# Designing a minibinder for a bacterial thioredoxin-domain protein

The target is a thioredoxin domain-containing protein from bacteria. The thioredoxin fold is best known from proteins that handle disulfide chemistry.

Target sequence: MVRIDFFTKKDAEYSDYMRYIITNTLQEYGGEVTLNQIPENKATEEEISRYGIEVYPTIIVSGDNMDGFEKLEGMTRKADLINVMSMYDKK

The binder is an 89-residue minibinder.

Starting binder sequence: SLRRYIEEFERVLDEAADILRRLPPDPEFARLFSQAAELLEAARAAGGGSGESPVQFSSGSEETYREAFRRLADEIERRIEELQEEARQ

The binder's first two helices do the touching, and its third stays clear of the target. Helix 1 sets Leu13 on the target's Tyr17, Ala17 on Met75 and Leu20 on Tyr14. On the same helix, Arg21 forms a salt bridge with the target's Asp80 while sitting near the like-charged Arg77. From helix 2, Phe33 reaches the target's Tyr14, Tyr17 and Met75, while Leu40, Glu41 and Arg44 gather around Tyr20. The site is therefore a patch of tyrosines and a methionine, fringed with charge.

The structures and outcomes here are all computed, not measured, so experiments could tell a different story. Each variant below is compared with the baseline, meaning the best design so far.

## p.Phe33Leu

If the binder is given p.Phe33Leu, it will likely bind the target no differently, so the baseline stays. Phe33 sits on helix 2 against the target's Tyr14, Tyr17 and Met75, and Leu33 touches the same three. Leucine is also nonpolar, which may be why it is tolerated here. Elsewhere, the binder's Glu10 gains a salt bridge with the target's Lys78, Asp14 a hydrogen bond to that lysine's backbone, and Asp26 a hydrogen bond from its own backbone to Tyr14. None of this shows up as a predicted gain.

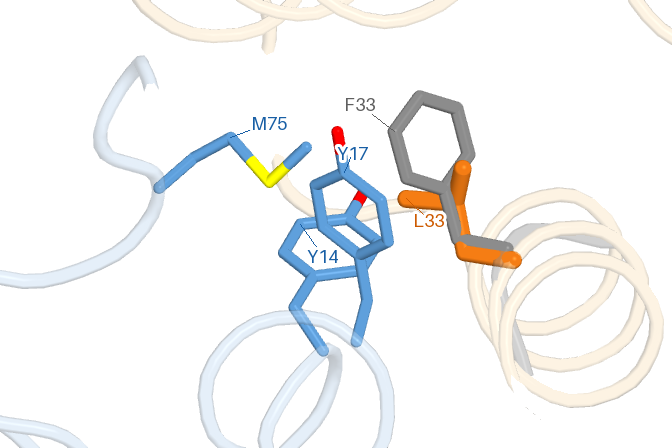
Close-up of p.Phe33Leu, with the old side chain in gray, the new one in orange and the target's Tyr14, Tyr17 and Met75 in blue. The close-ups each come from a single predicted structure, whose polar contacts are dashed; the description keeps to bonds found in a majority of the models.

## p.Ala30Tyr + p.Ala37His

Under p.Ala30Tyr + p.Ala37His, the interface with the target is predicted to become weaker, and the baseline is kept. In the baseline, these two small helix 2 residues rest against the target's Glu13 and Asp16 respectively. The variant's modelled placement is too uncertain to read new contacts from. Both edits put a bulky ring where alanine sat, so crowding is a possible reason, but the pair can't say which edit matters more.

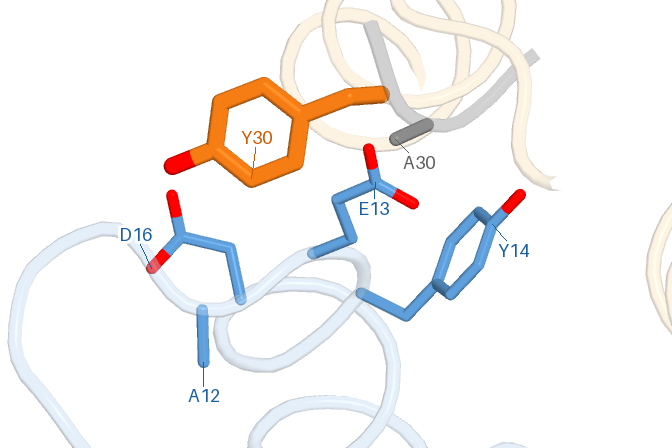
Close-up of p.Ala30Tyr near the target's Ala12, Glu13, Tyr14 and Asp16.

## p.Phe33Met + p.Arg44Asn

Following p.Phe33Met + p.Arg44Asn, the complex with the target is predicted to be equally stable, and the baseline does not change. Met33 keeps the target's Tyr14 and Tyr17 but lets go of Met75. Asn44 keeps the hydrogen bond to Tyr20, but loses the broader contact arginine made with that ring and is no longer close to Lys78. Meanwhile the binder's Leu20 reaches Met75, Asp14 hydrogen-bonds to the backbone of Lys78, and Arg21 moves away from Arg77. Gains and losses may simply offset each other.

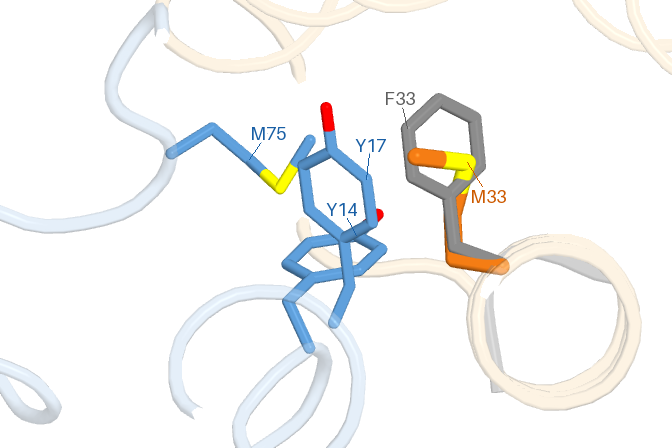
Close-up of p.Phe33Met with the target's Tyr14, Tyr17 and Met75.

## p.Ala30Met

It would seem that p.Ala30Met leaves the predicted affinity for the target where it was, so the baseline stands. Ala30 touches the target's Glu13; the longer Met30 touches Glu13 and Tyr14. The extra contact brings no predicted benefit, perhaps because a nonpolar side chain offers the charged Glu13 no hydrogen bond.

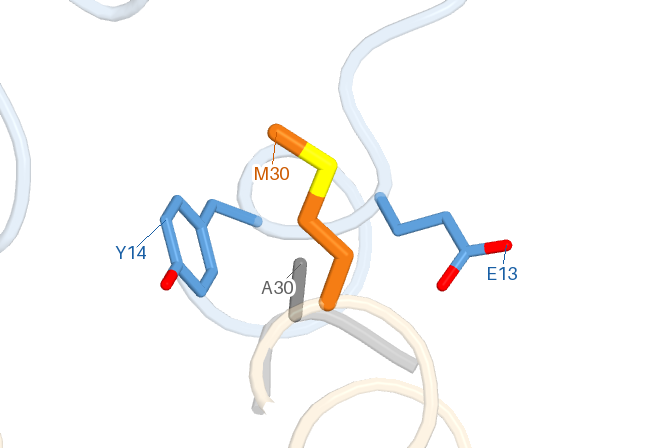
Close-up of p.Ala30Met with the target's Glu13 and Tyr14.

## p.Asp26Ser

With p.Asp26Ser, the binder may well bind the target more avidly, by prediction, and this variant becomes the baseline. Residue 26 lies in the loop leading into helix 2. Asp26 makes only glancing contact with the target's Glu13 and Tyr14, whereas Ser26 hydrogen-bonds to Tyr14 through its own backbone. Nearby, the binder's Pro25 now rests on Glu13, and farther along, Arg44 forms a salt bridge with the target's Glu28. Removing a negative charge from the neighborhood of Glu13 plausibly helps.

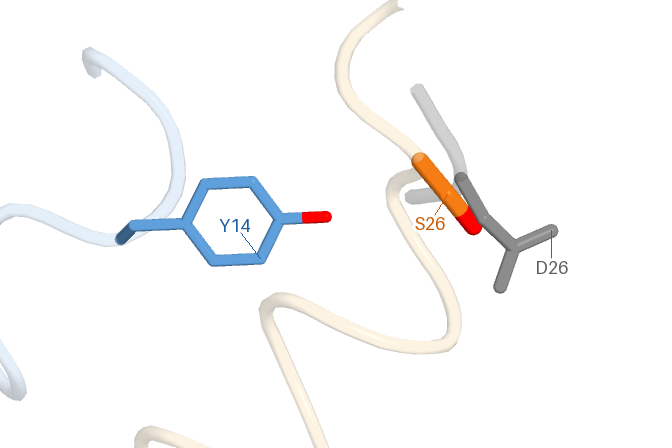
Close-up of p.Asp26Ser beside the target's Tyr14.

## p.Arg21Gln + p.Ser59Asp

If the binder is given p.Arg21Gln + p.Ser59Asp, it will likely bind the target better, and the pair is carried forward into the baseline. Arg21, on helix 1, touches the target's Met75, pairs with Asp80 and sits close to Arg77. Gln21 keeps only the Met75 contact, and Leu20 now reaches Met75 too. Relief from the repulsion with Arg77 may outweigh the lost salt bridge. Residue 59 is in a loop with no steady target contact before or after, but the two edits were not tested apart.

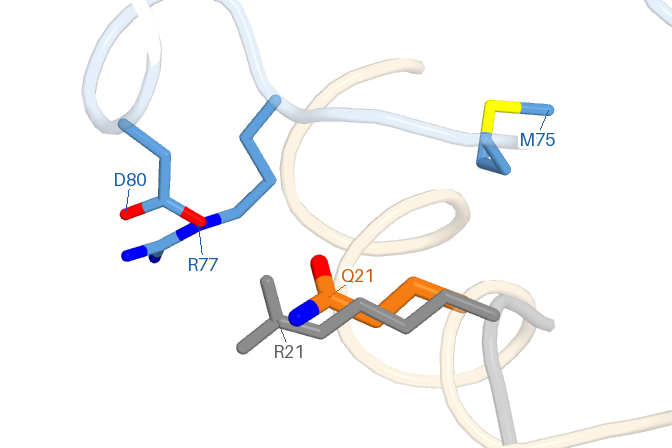
Close-up of p.Arg21Gln with the target's Met75, Arg77 and Asp80.

## p.Phe33Leu + p.Arg66Ala

Under p.Phe33Leu + p.Arg66Ala, the interface with the target is predicted to become weaker, and the baseline is unchanged. Phe33 now touches the target's Tyr17 and Met75; Leu33 touches both and adds Tyr14. Residue 66, on helix 3, has no steady target contact either way. Gln21 gains a hydrogen bond to the backbone of Met75, but three other binder contacts vanish: Asp18 with Arg77, Phe29 with Tyr14 and Ala37 with Asp16. Those losses may explain the result, though not which edit causes them.

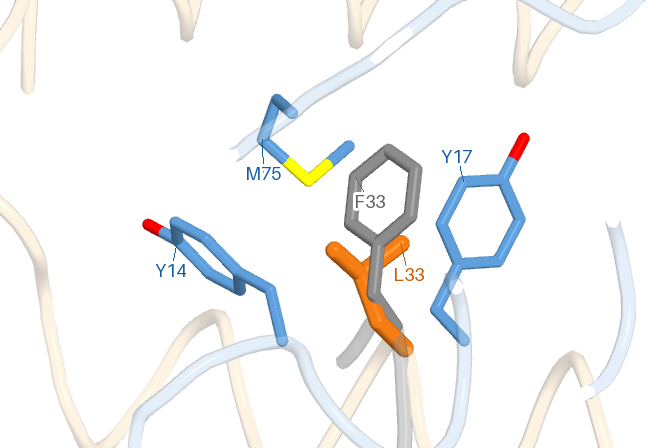
Close-up of p.Phe33Leu, from the variant that also carries p.Arg66Ala, with the target's Tyr14, Tyr17 and Met75.

## p.Ala30Ser + p.Tyr65Phe

Following p.Ala30Ser + p.Tyr65Phe, the complex with the target is predicted to be more stable, and both edits join the baseline. Ala30 only touches the target's Glu13 and Tyr14. Ser30 keeps those contacts and adds side-chain hydrogen bonds to Glu13 and to the backbone of Tyr14. A small polar side chain plausibly suits this spot, since alanine's cannot hydrogen-bond at all. Ala37 also shifts from the target's Asp16 to Tyr20. Residue 65, on helix 3, has no steady target contact, though its share in the outcome is untested.

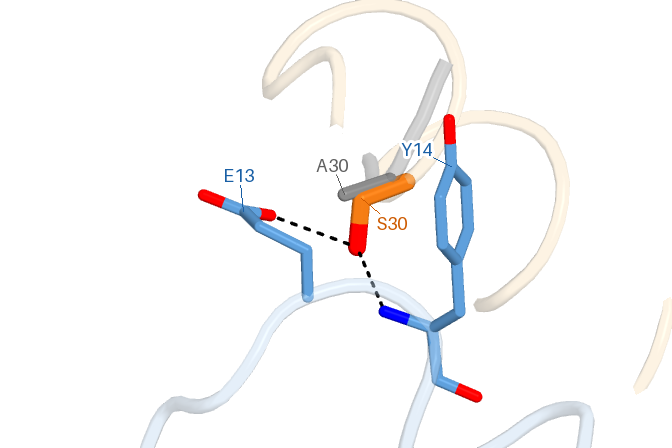
Close-up of p.Ala30Ser with the target's Glu13 and Tyr14.

## p.Pro25Ala + p.Leu40Ile

It would seem that p.Pro25Ala + p.Leu40Ile leaves the predicted affinity for the target lower, and the baseline holds. The edited residues themselves keep their partners: Ala25 still meets the target's Glu13 from the loop, and Ile40 still meets Tyr20 from helix 2. The change is next door, where Glu41 loses its contact with Tyr20 and Arg44 loses both its contact and its hydrogen bond there. A looser hold on Tyr20 may be the reason, but neither edit can be blamed alone.

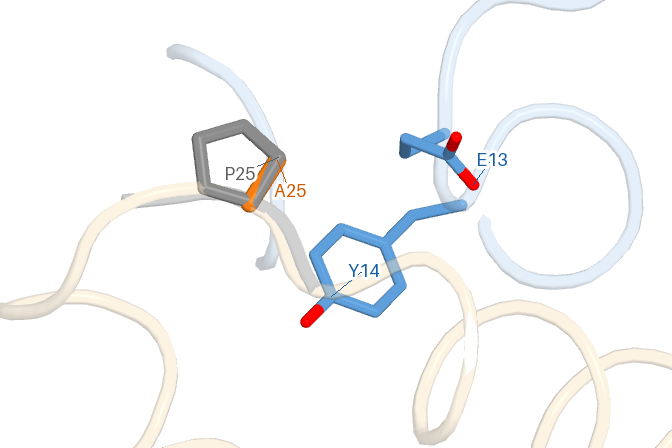
Close-up of p.Pro25Ala with the target's Glu13 and Tyr14.

## p.Leu13Phe + p.Glu41Ala

With p.Leu13Phe + p.Glu41Ala, the binder may well bind the target less avidly, by prediction, and the baseline is kept. Leu13 sits against the target's Tyr17 and Glu41 against Tyr20; Phe13 and Ala41 merely graze those rings. Alanine's shorter side chain could account for the second loss. Phe33 picks up Tyr14 and Ala37 picks up Tyr17, but Leu20 drops Met75. The two edits' effects can't be separated.

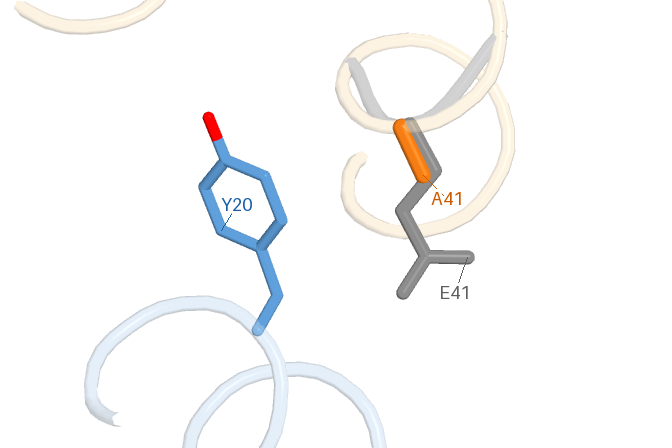
Close-up of p.Glu41Ala beside the target's Tyr20.

## p.Phe33Leu, on the current baseline

If the binder is given p.Phe33Leu in this background, it will likely bind the target worse, so the baseline stays. The contacts don't explain why: Leu33 keeps the target's Tyr17 and Met75 and even adds Tyr14. Loss of the aromatic ring is one possibility. The same edit made no predicted difference in the starting design, so its effect seems to depend on the residues around it.

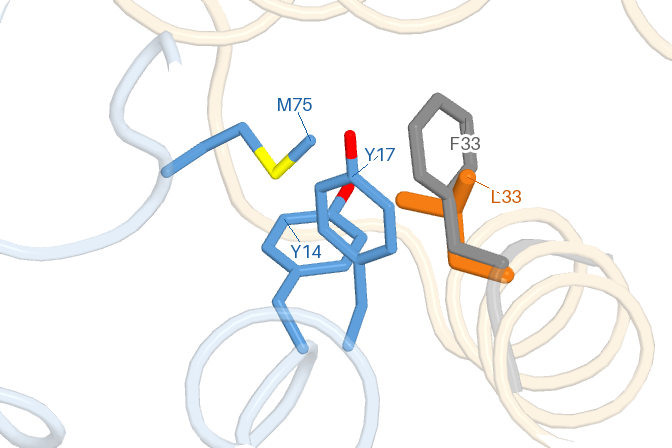
Close-up of p.Phe33Leu on the current baseline, with the target's Tyr14, Tyr17 and Met75.

## p.Phe33Val + p.Arg44Asp

Under p.Phe33Val + p.Arg44Asp, the interface with the target is predicted to become much weaker, and the baseline remains. Val33 touches the target's Tyr14, Tyr17 and Met75. Arg44 holds Tyr20 by contact and hydrogen bond, touches Asn24 and pairs with Glu28, despite sitting near Lys78. Asp44 only brushes Asn24 and Gln27. Its negative charge cannot pair with Glu28, a likely part of the problem. Contacts from Gln21, Pro25 and Ser26 also disappear, while Leu13, Ala17 and Ala37 gain some.

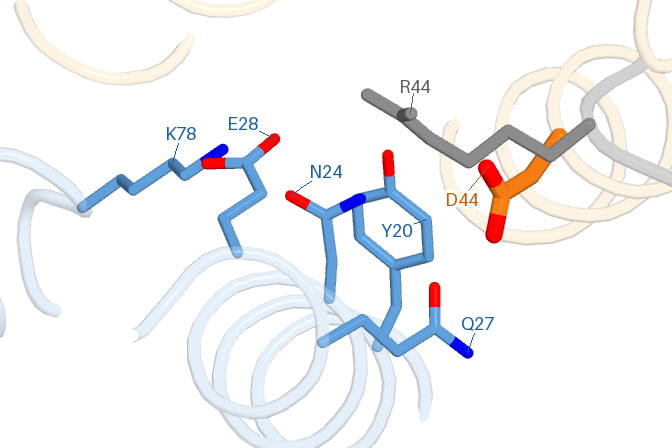
Close-up of p.Arg44Asp with the target's Tyr20, Asn24, Gln27, Glu28 and Lys78.

## p.Phe33Leu + p.Arg44Lys

Following p.Phe33Leu + p.Arg44Lys, the complex with the target is predicted to be far less stable, and the baseline does not move. Leu33 again touches the target's Tyr14, Tyr17 and Met75. Lys44 keeps the positive charge, the salt bridge with Glu28 and the contact with Tyr20, but loses the hydrogen bond to Tyr20 and the contact with Asn24. Positive charge alone may therefore not be enough at 44, though Leu33 probably shares the blame.

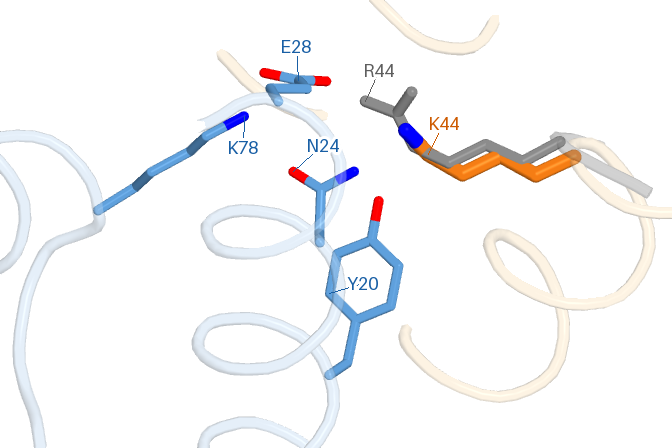
Close-up of p.Arg44Lys with the target's Tyr20, Asn24, Glu28 and Lys78.

## p.Leu20Gln + p.Pro25Ile

It would seem that p.Leu20Gln + p.Pro25Ile leaves the predicted affinity for the target much lower, and the baseline is retained. Leu20 sits on the target's Met75; Gln20 turns to Tyr14 instead, touching and hydrogen-bonding to it. Ile25 keeps Glu13 and adds Tyr14. Phe33 gains Tyr14 while Phe29 loses it. Trading a nonpolar contact with Met75 for a polar one elsewhere may be costly, but the pair leaves this unproven.

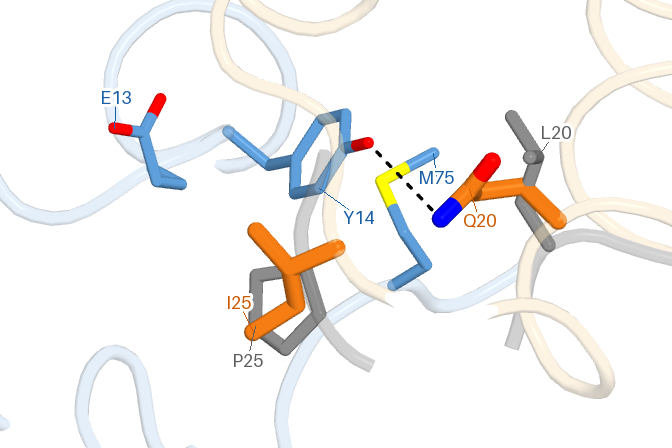
Close-up of p.Leu20Gln and p.Pro25Ile with the target's Glu13, Tyr14 and Met75.

## p.Leu20Gln + p.Phe33Gln

With p.Leu20Gln + p.Phe33Gln, the binder may well bind the target far less avidly, by prediction, and the baseline stays. Leu20 and Phe33 both touch the target's Met75, and Phe33 also touches Tyr17. The variant's modelled pose is too unsure to show what the glutamines do. Putting two polar side chains in a largely nonpolar patch is a plausible cause.

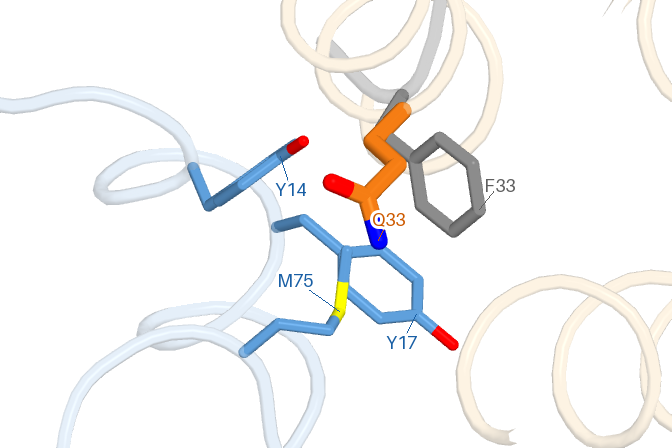
Close-up of p.Phe33Gln, with the variant laid onto the earlier design's pose, near the target's Tyr14, Tyr17 and Met75.

## p.Asp14Pro

If the binder is given p.Asp14Pro, it will likely bind the target far worse, and the baseline is kept. Asp14, on helix 1, touches the target's Arg77 and hydrogen-bonds to the backbone of Lys78. No reliable placement emerges for Pro14, so its contacts are unknown. Proline tends to disrupt helices, which probably matters in the middle of this one.

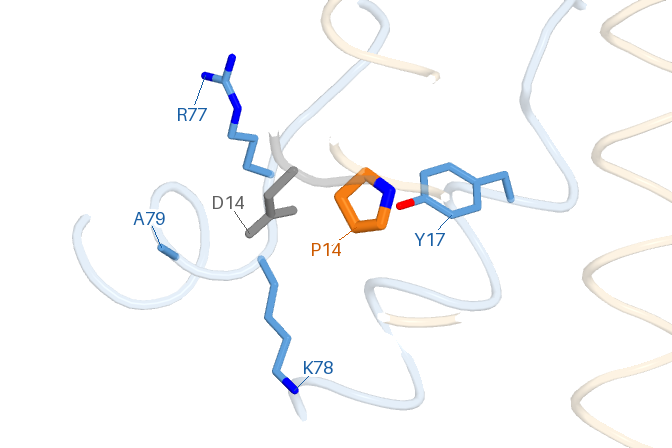
Close-up of p.Asp14Pro near the target's Tyr17, Arg77, Lys78 and Ala79.

## p.Asp18Lys

Under p.Asp18Lys, the interface with the target is predicted to become stronger, and the edit enters the baseline. This is surprising on charge alone: Asp18 touches the target's Arg77, and Lys18 does too, despite the like charge. But Asp14 now forms a salt bridge with Arg77, and Gln21 touches it as well, which may compensate. In exchange, Asp14 gives up its hydrogen bond to the backbone of Lys78, Ala37 its contact with Tyr20, and Arg44 its salt bridge with Glu28.

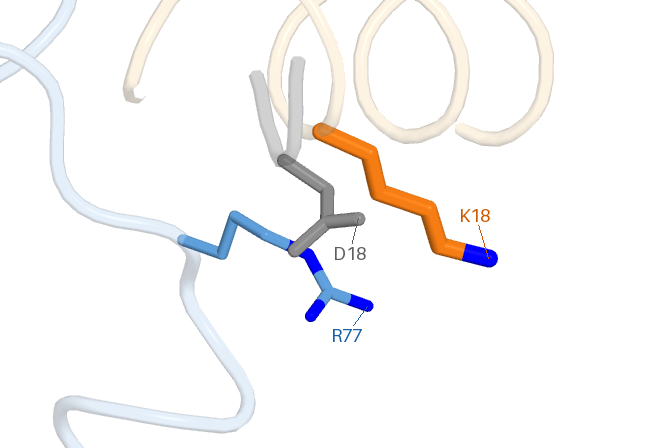
Close-up of p.Asp18Lys beside the target's Arg77.

## The best design

The p.Asp18Lys variant is the overall best, predicted to bind far better than the starting design. It also carries p.Asp26Ser, p.Arg21Gln, p.Ser59Asp, p.Ala30Ser and p.Tyr65Phe.

Final binder sequence: SLRRYIEEFERVLDEAAKILQRLPPSPEFSRLFSQAAELLEAARAAGGGSGESPVQFSDGSEETFREAFRRLADEIERRIEELQEEARQ

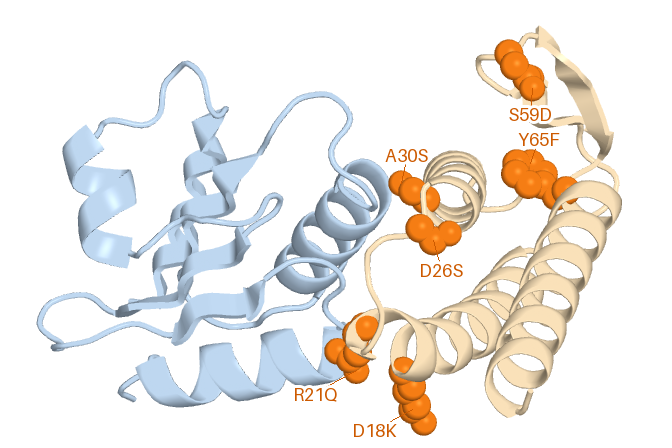
The whole final complex, with the target in pale blue, the binder in pale orange and the side chains that differ from the start as orange spheres.

## What this target wants from a binder

The predictions favor a nonpolar core facing the target's Tyr14, Tyr17, Tyr20 and Met75. Binder positions 13, 20, 33 and 40 supply it with Leu, Leu, Phe and Leu. Phe33 is the best tested: leucine matches it in the starting design but falls behind later. Glutamine at 20 appears only in pairs that do much worse, so polarity there looks risky rather than proven harmful.

Around Tyr20, the predictions favor keeping Arg44 and Glu41. Asparagine at 44 is tolerated early on, while aspartate and lysine appear in much weaker variants, always alongside a change at 33.

Near the target's Glu13 and Tyr14, small and uncharged looks best. Ser26 is supported on its own; Ser30 is supported together with p.Tyr65Phe. Methionine at 30 changes nothing, and tyrosine there comes with a weaker pair. Pro25 is worth keeping, since both variants that replace it do worse, each with a second edit.

Beside Arg77, the predictions favor Asp14, Lys18 and Gln21, the last tested only with p.Ser59Asp. Lys18 warns against judging by charge alone. Above all, avoid proline within helix 1 at position 14, and be wary of bulky rings at 30 and 37 and of polar swaps in the nonpolar core.